Antibody recognition of a charged helical surface on 6-carboxy-5,6,7,8-tetrahydropterin synthase

A surface that mixes charged and nonpolar side chains sets a binder two tasks: to cover the nonpolar groups, and to replace the hydrogen bonds that the charged ones lose when water is displaced. The site studied here, on bacterial 6-carboxy-5,6,7,8-tetrahydropterin synthase, posed both. Its helices and loops placed glutamates, lysines and arginines around a small patch of proline, isoleucine and phenylalanine.

Target sequence: MPWLLKIVDSFGAAHFLRNYRGKCENLHGHNWRVELEVFGDKLDKTGLVLDFKLLKRILKEVLDRLDHRLINEIEPFDKINPSSENIARFIFEEVAGKLPEGVKVHSVTVWESDSACAKYFQE

Starting antibody Fv: VH: EVQLVQSGAEVKKPGASVKVSCKASGYTKTSSYAHWVRQAPGQGLEWIGYIYLFFGTTTYRRKFQGRVTMTADTSTSTVYMELSSLRSEDTAVYYCARGLGNYPSQSLDYWGQGTLVTVSS VL: DVQVTQSPSSLSASVGDRVTITCRSSQSLLNDLGGNALSWYLHKPGKAPQLLIYEASNRASGVPDRFSGSGSGTDFTLTISSLQPEDFATYYCQQNLDKLWTFGQGTKVEIK

Co-folded model of the target and the binder:
Amino acid sequence: MPWLLKIVDSFGAAHFLRNYRGKCENLHGHNWRVELEVFGDKLDKTGLVLDFKLLKRILKEVLDRLDHRLINEIEPFDKINPSSENIARFIFEEVAGKLPEGVKVHSVTVWESDSACAKYFQE
Amino acid sequence: EVQLVQSGAEVKKPGASVKVSCKASGYTKTSSYAHWVRQAPGQGLEWIGYIYLFFGTTTYRRKFQGRVTMTADTSTSTVYMELSSLRSEDTAVYYCARGLGNYPSQSLDYWGQGTLVTVSS
Amino acid sequence: DVQVTQSPSSLSASVGDRVTITCRSSQSLLNDLGGNALSWYLHKPGKAPQLLIYEASNRASGVPDRFSGSGSGTDFTLTISSLQPEDFATYYCQQNLDKLWTFGQGTKVEIK
Repeated sequence: MPWLLKIVDSFGAAHFLRNYRGKCENLHGHNWRVELEVFGDKLDKTGLVLDFKLLKRILKEVLDRLDHRLINEIEPFDKINPSSENIARFIFEEVAGKLPEGVKVHSVTVWESDSACAKYFQE
Repeated sequence: EVQLVQSGAEVKKPGASVKVSCKASGYTKTSSYAHWVRQAPGQGLEWIGYIYLFFGTTTYRRKFQGRVTMTADTSTSTVYMELSSLRSEDTAVYYCARGLGNYPSQSLDYWGQGTLVTVSS
Repeated sequence: DVQVTQSPSSLSASVGDRVTITCRSSQSLLNDLGGNALSWYLHKPGKAPQLLIYEASNRASGVPDRFSGSGSGTDFTLTISSLQPEDFATYYCQQNLDKLWTFGQGTKVEIK
């Protein structure tokens, strides 16, 4: 039976969407809220799947690459539109590569506003 | 322990294309980037380009733009480099390489064994 | 594009010698984080290249402490404090300031 761990963080950045008709084609900023869910099925000696301090540090390292920047200038977004969907996938894949063995990313949810988010998740 | 295992040596004629594969095996955390580097006989190391694995976006040295194509198949942990319109000066050992971690380190910690590509008439 | 040039192109040395190789960049390799985007590699015929030094001065895992790197900005040095038989090889510096990487021409270290 697996456990699911969830943490929340945020970053502030600017972006625009290429080839989009509307306000999003123009440069604008968001305070992006990020929810990360990971799962594991084993506990260590202290009863933890993963230390929340470690998990928060991993997420912060990924978000720091975007924070206070124009996302369109950061690979892969210099070639891929930095939509909330693509940002969620970017965070998912980058965090997945940093997790210890036995812990996997379940989902990443990225809120571009209080009322709209995109989630990238394991099937 | 990561191993990068490349496809075998190739002999090609001028004007042909070659596609070299590089499969990652073993469990470890590696960079989201895979690089290709070559060495022609009697020459130094020459960087060709890289692919960002998760989105398939690529960056090539200007010299190879238009002749090189890099792709990745994440389901098999394999990256590919295809070089077209081959010339004799493309005779070289081709290496795939990947770093440890993504940021801030962008060094190449893991290297494939190399693939000899010989272009001769 | 950023160019890096090594000196000397080759050298002869004996086991136990101190060896110094220099790498000069056409522009500063300091990035926005204050790190130097320069690495050093060792390469022997028939073998894959091996990372020795990253970010100008940090030894890669498993690299003996006789290898050290120094320098900042445009001028960098690789030092082998006491050359061992396995150190006869070609050494390359490499810059990665932006996403377009460049290797130096190489320095061949030969047994005297």

Residues are numbered sequentially along each chain, without an antibody numbering scheme. All structures and binding outcomes were computed, and none was measured. Each mutant was made from, and compared with, the best design so far, called the template.

The first mutant carried heavy-chain Tyr33→Asp + Thr58→Glu + Tyr103→Phe and was predicted to weaken binding greatly. In the template, heavy-chain Tyr33 lay against target Glu75 and hydrogen-bonded to it, Thr58 made a backbone hydrogen bond to target Lys79, and Tyr103 rested on target Arg65. The mutant could not be placed reliably on the target. Aspartate would set a carboxylate near target Glu75 where a hydrogen-bond donor had been, a plausible cost, although the edits were not separated.

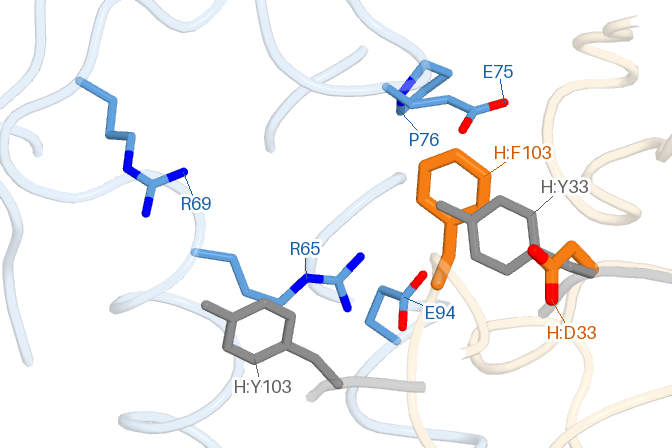
Heavy-chain Tyr33→Asp and Tyr103→Phe are overlaid on the template pose near target Arg65 and Glu75, with old side chains gray, new ones orange and target residues blue. Only one of the repeated predictions is pictured each time, with dashes for its possible hydrogen bonds; the discussion ignores those that don't recur across predictions.

With heavy-chain Ser105→Pro, the modelled interface improved, and this mutant became the template. Neither residue at this CDR-H3 position kept a contact with the target. Elsewhere, heavy-chain Thr57 gained packing against target Pro76, while heavy-chain Tyr27 lost its packing against target Glu101. Proline restricts the backbone, so the benefit may have come through loop shape.

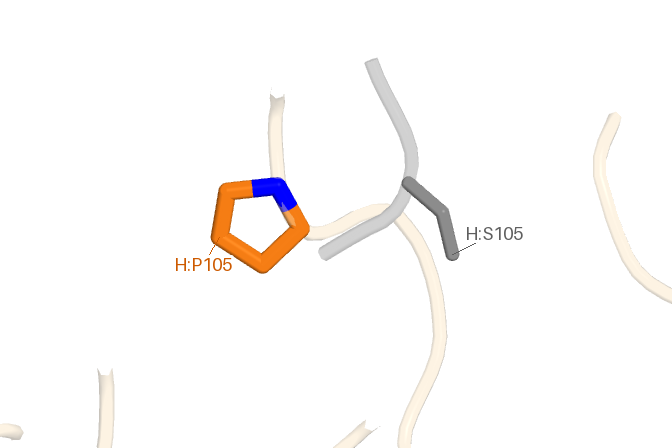
Heavy-chain Ser105→Pro is shown with no target residue close enough to draw.

Heavy-chain Ser32→Gly + Phe54→Arg + Tyr103→Phe was expected to reduce affinity sharply. Heavy-chain Ser32 had hydrogen-bonded to target Glu94, and Phe54 had lain across target Glu93 and Glu94. Arginine might seem a natural partner for those glutamates, but no dependable binding geometry emerged. Losing the ring may have cost more than the charge returned, though hydroxyls were also removed at the other two positions.

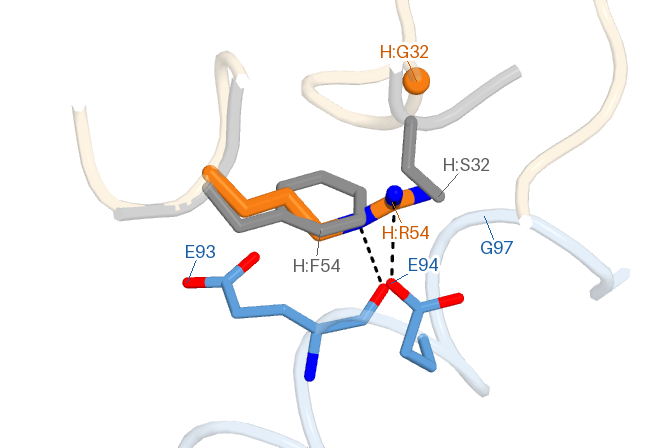
Heavy-chain Phe54→Arg and Ser32→Gly appear with target Glu93, Glu94 and Gly97.

For heavy-chain Tyr52→Met + Asn102→Trp + Tyr103→Glu, the predicted effect was strongly negative. Heavy-chain Tyr52 in CDR-H2 had met both demands of the site, packing against target Pro76, Phe90 and Glu94 while hydrogen-bonding to that glutamate. Methionine offers neither ring nor hydroxyl. The other edits added bulk where heavy-chain Asn102 had only grazed target Lys98, and removed the ring beside target Arg65. With the mutant's placement uncertain, any of these could have contributed.

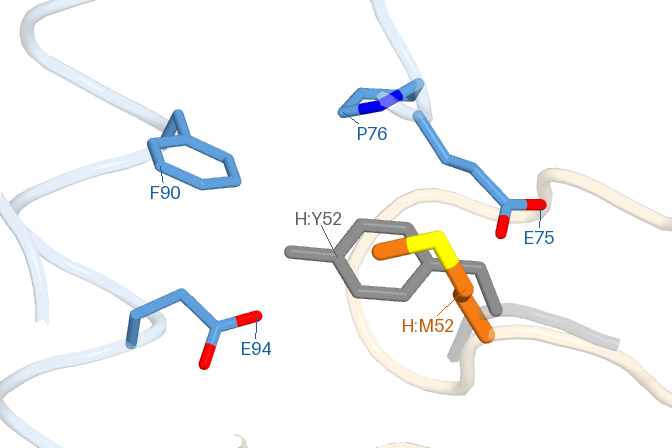
Heavy-chain Tyr52→Met is overlaid on the template pose beside target Pro76, Phe90 and Glu94.

Heavy-chain Ser32→Arg + Phe54→Arg + Asn102→Leu was predicted to diminish binding severely. Two long cations replaced a small hydrogen-bonding residue and a flat ring next to target Glu94, and the model found no convincing complex. Both mutants with arginine at heavy-chain position 54 thus fared badly, suggesting that opposite charge was no substitute for fit, although neither isolated that edit.

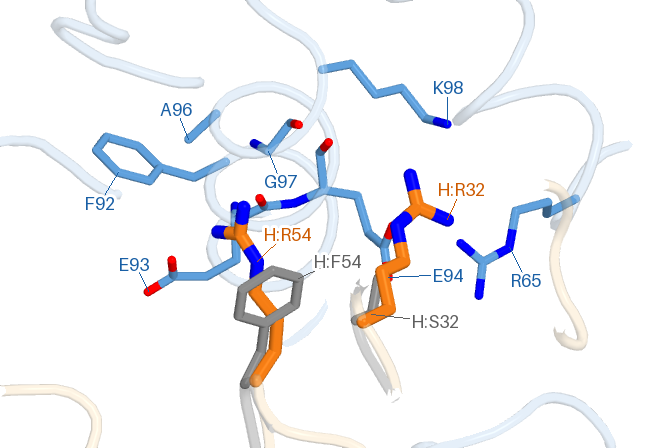
Heavy-chain Phe54→Arg and Ser32→Arg are overlaid on the template pose near target Glu93, Glu94 and Lys98.

With heavy-chain Phe54→Trp + Thr57→Asn + Tyr103→Arg, the modelled interface deteriorated greatly. The tryptophan kept the backbone hydrogen bond to target Arg89 and the packing against Glu93, but no longer covered Glu94. The asparagine gained a hydrogen bond to target Glu75 and stayed against Pro76, while leaving Lys79 and Ile80. The arginine held no lasting contact, perhaps repelled by target Arg65. The new hydrogen bond apparently did not repay the lost packing.

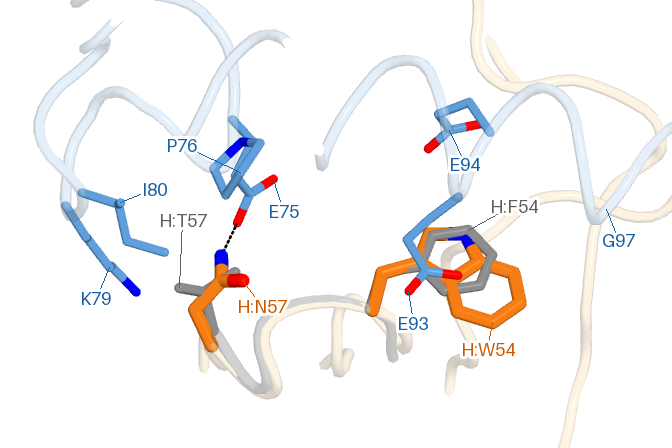
Heavy-chain Thr57→Asn and Phe54→Trp appear with target Glu75, Pro76, Lys79, Ile80, Glu93 and Glu94.

Heavy-chain Tyr52→Phe + Asn102→Ser + Tyr103→Trp was predicted to weaken binding substantially and left the bound arrangement unresolved. Phenylalanine preserves the ring but lacks the hydroxyl that had bonded to target Glu94. Covering a carboxylate without supplying a donor is generally costly and may explain the result, but the CDR-H3 edits could also have mattered.

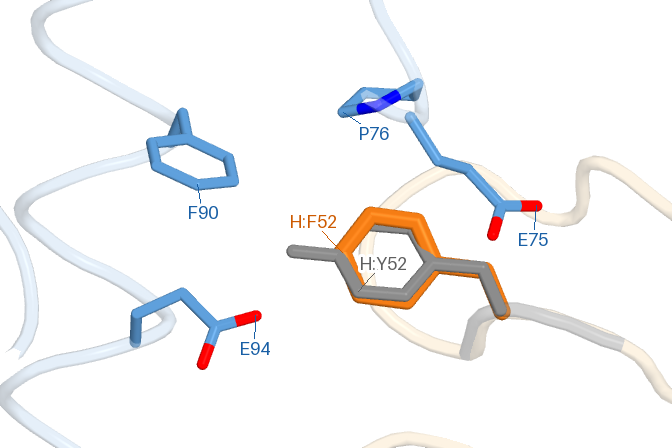
Heavy-chain Tyr52→Phe is overlaid on the template pose among target Glu75, Pro76, Phe90 and Glu94.

Heavy-chain Ser31→Gly + Phe54→Tyr + Pro104→Gln was expected to enhance affinity, and all three edits entered the template. Tyrosine retained the backbone hydrogen bond to target Arg89 and the packing across Glu93 and Glu94, with a hydroxyl that may suit such polar surroundings. Heavy-chain positions 31 and 104 had no persistent target contact before or after. The contacts therefore did not explain the gain or assign it to one edit.

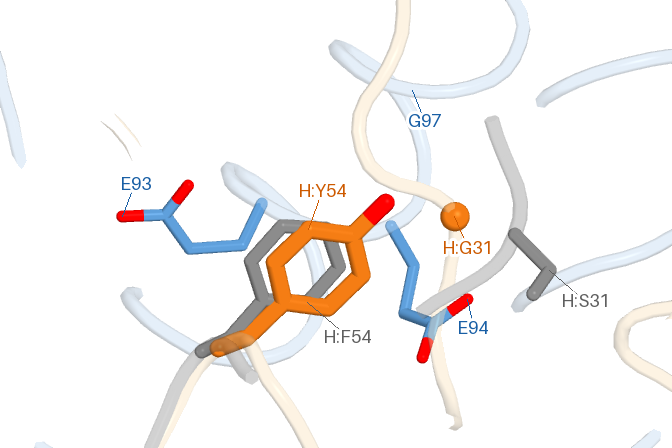
Heavy-chain Phe54→Tyr and Ser31→Gly appear with target Glu93, Glu94 and Gly97.

Heavy-chain Lys29→Leu + Thr58→Gln + Thr59→Tyr had a large negative predicted effect. Heavy-chain Lys29 had rested against target Gly97, and both threonines had hydrogen-bonded to target Lys79, Thr58 through the backbone. No trustworthy structure of the complex resulted. Since glutamine could in principle keep a backbone bond, the bulky tyrosine or the loss of the lysine seemed likelier causes.

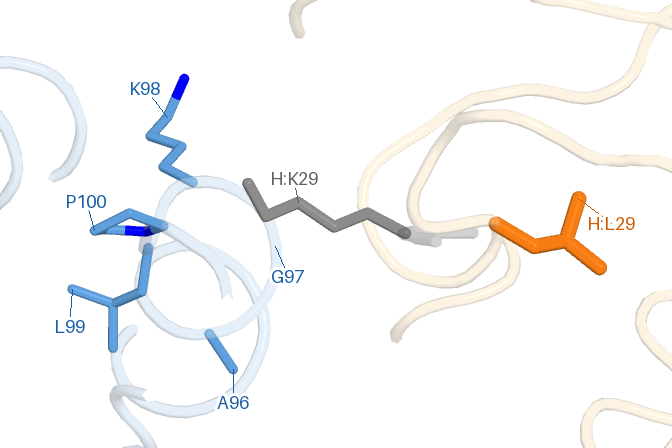
Heavy-chain Lys29→Leu is overlaid on the template pose near target Ala96, Gly97 and Lys98.

Light-chain Asp32→Lys, alone, was predicted to diminish binding greatly. The CDR-L1 aspartate had no stable contact with the target, yet the mutant lacked a well-defined binding mode. Charge reversal may have altered the loop or longer-range electrostatics, but direct contacts offered no explanation.

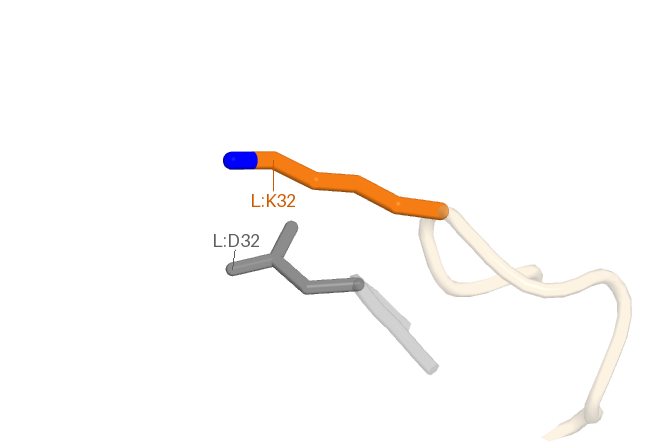
Light-chain Asp32→Lys is overlaid on the template pose, with no target residue near enough to draw.

Heavy-chain Thr58→Asn left predicted binding essentially unchanged, and the template was kept. The hydrogen bond to target Lys79 survived, as is reasonable for a bond made through the backbone, although neighbouring heavy-chain Thr57 lost its packing against target Pro76.

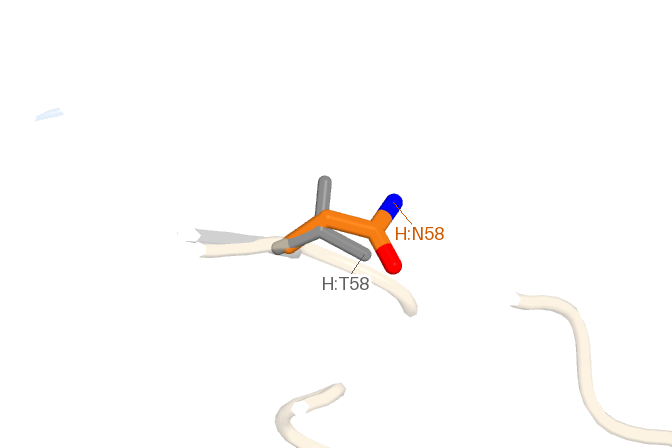
Heavy-chain Thr58→Asn is shown with no target residue within drawing range.

Heavy-chain Ser32→Pro + Thr58→Asn + light-chain Leu33→Lys was predicted to strengthen binding and became the template. Proline gave up the serine's hydrogen bond and only brushed target Glu94, so that bond was dispensable in this setting. Asparagine kept the backbone bond to target Lys79, and the new lysine found no regular partner on the target. Because the asparagine had been neutral alone, the gain probably involved the proline, the lysine or the combination, perhaps through a stiffer CDR-H1 or distant attraction to the target's acidic groups.

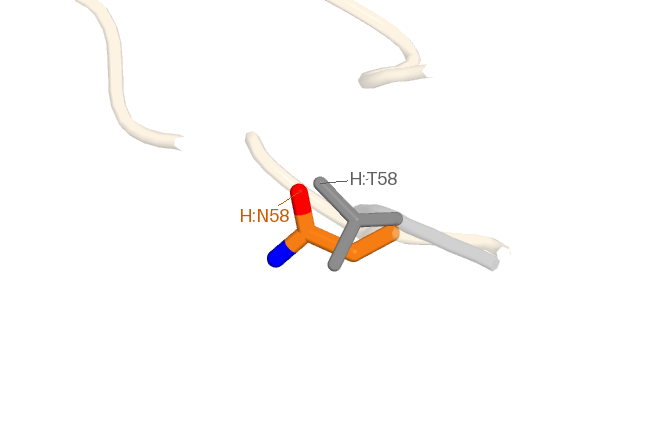
Heavy-chain Thr58→Asn is shown in this mutant, with no target residue close enough to include.

Heavy-chain Tyr52→Phe + Asn102→Arg + light-chain Lys99→Val was expected to reduce affinity greatly, and its position on the target was uncertain. The tyrosine hydroxyl that bonded to target Glu94 was again removed, and arginine replaced a residue that had only skimmed target Glu94, Gly97 and Lys98. Light-chain Lys99 in CDR-L3 had formed a salt bridge with target Asp78 while lying near the like charge of target Lys79. Valine would relieve that repulsion but forfeit the bridge, so lost pairing with acidic residues was a plausible cause.

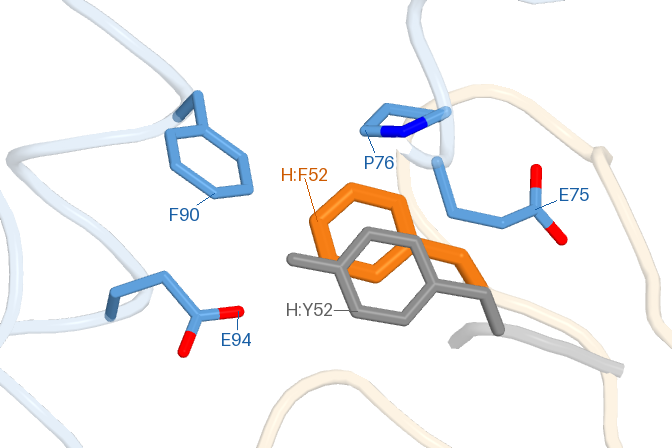
Heavy-chain Tyr52→Phe appears with target Glu75, Pro76, Phe90 and Glu94.

For light-chain Leu97→His, the predicted effect was neutral, and the edit was not carried forward. Neither side chain engaged the target consistently. Light-chain Lys99 gained packing against target Glu75, without evident benefit.

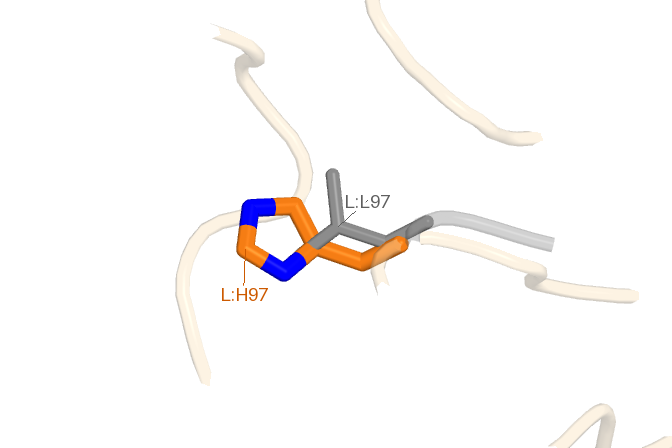
Light-chain Leu97→His is shown with no target residue near enough to draw.

With heavy-chain Tyr50→Val + Tyr52→Leu + Tyr54→Asn, the modelled interface deteriorated severely, and no credible complex remained. These CDR-H2 rings had together covered target Glu75, Pro76, Glu93 and Glu94 and supplied hydrogen bonds to Glu75 and Glu94. The smaller replacements probably could neither fill that space nor satisfy those carboxylates.

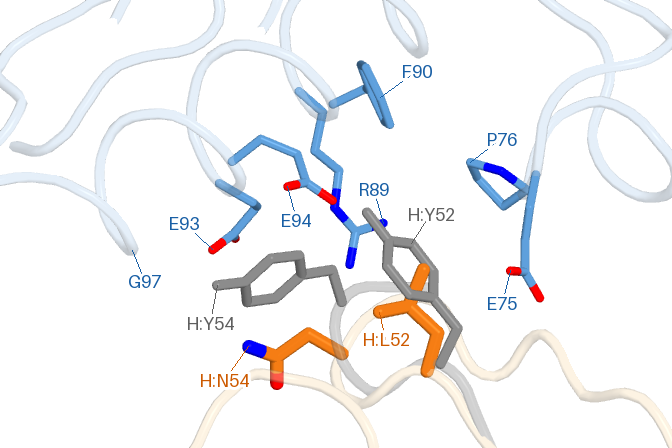
Heavy-chain Tyr54→Asn and Tyr52→Leu are overlaid on the template pose near target Pro76, Arg89, Glu93 and Glu94.

The best design overall carried heavy-chain Ser31→Gly + Ser32→Pro + Phe54→Tyr + Thr58→Asn + Pro104→Gln + Ser105→Pro + light-chain Leu33→Lys. It was predicted to bind far better than the starting antibody, with a confidently modelled interface.

Final sequence: VH: EVQLVQSGAEVKKPGASVKVSCKASGYTKTGPYAHWVRQAPGQGLEWIGYIYLYFGTNTYRRKFQGRVTMTADTSTSTVYMELSSLRSEDTAVYYCARGLGNYQPQSLDYWGQGTLVTVSS VL: DVQVTQSPSSLSASVGDRVTITCRSSQSLLNDKGGNALSWYLHKPGKAPQLLIYEASNRASGVPDRFSGSGSGTDFTLTISSLQPEDFATYYCQQNLDKLWTFGQGTKVEIK

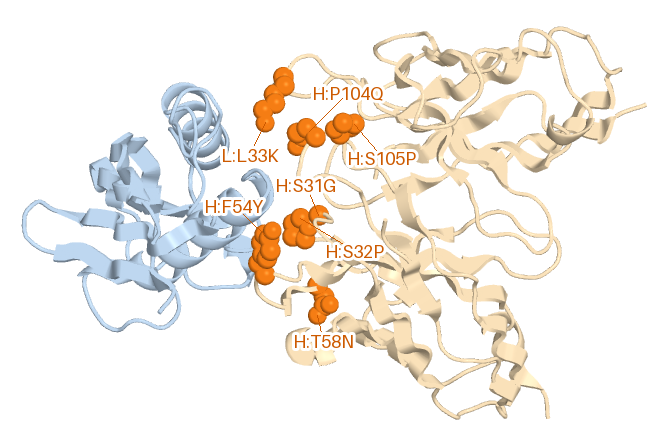
The final complex is shown with the target pale blue, the antibody pale orange and the side chains that differ from the start as orange spheres.

The predictions favored aromatic side chains that also donate hydrogen bonds to this target's glutamates: heavy-chain Tyr33 and Tyr50 at target Glu75, heavy-chain Tyr52 at target Glu94, and heavy-chain Tyr27 at target Glu101. Heavy-chain position 54 suited tyrosine or phenylalanine lying across target Glu93 and Glu94. Heavy-chain Phe55, which like Tyr27 was never edited, covered the nonpolar patch of target Pro76, Ile80 and Phe90, with heavy-chain Thr57 packed alongside. Heavy-chain position 58 held target Lys79 through the backbone as either threonine or asparagine, and light-chain Lys99 supplied a cation for target Asp78.

The predictions disfavored mutants that stripped those rings or hydroxyls or exchanged them for charges, though this evidence came from combined edits. They also disfavored reversing the charge of light-chain Asp32. The favored designs kept the aromatic core and varied the loop residues around it, often by adding or removing proline.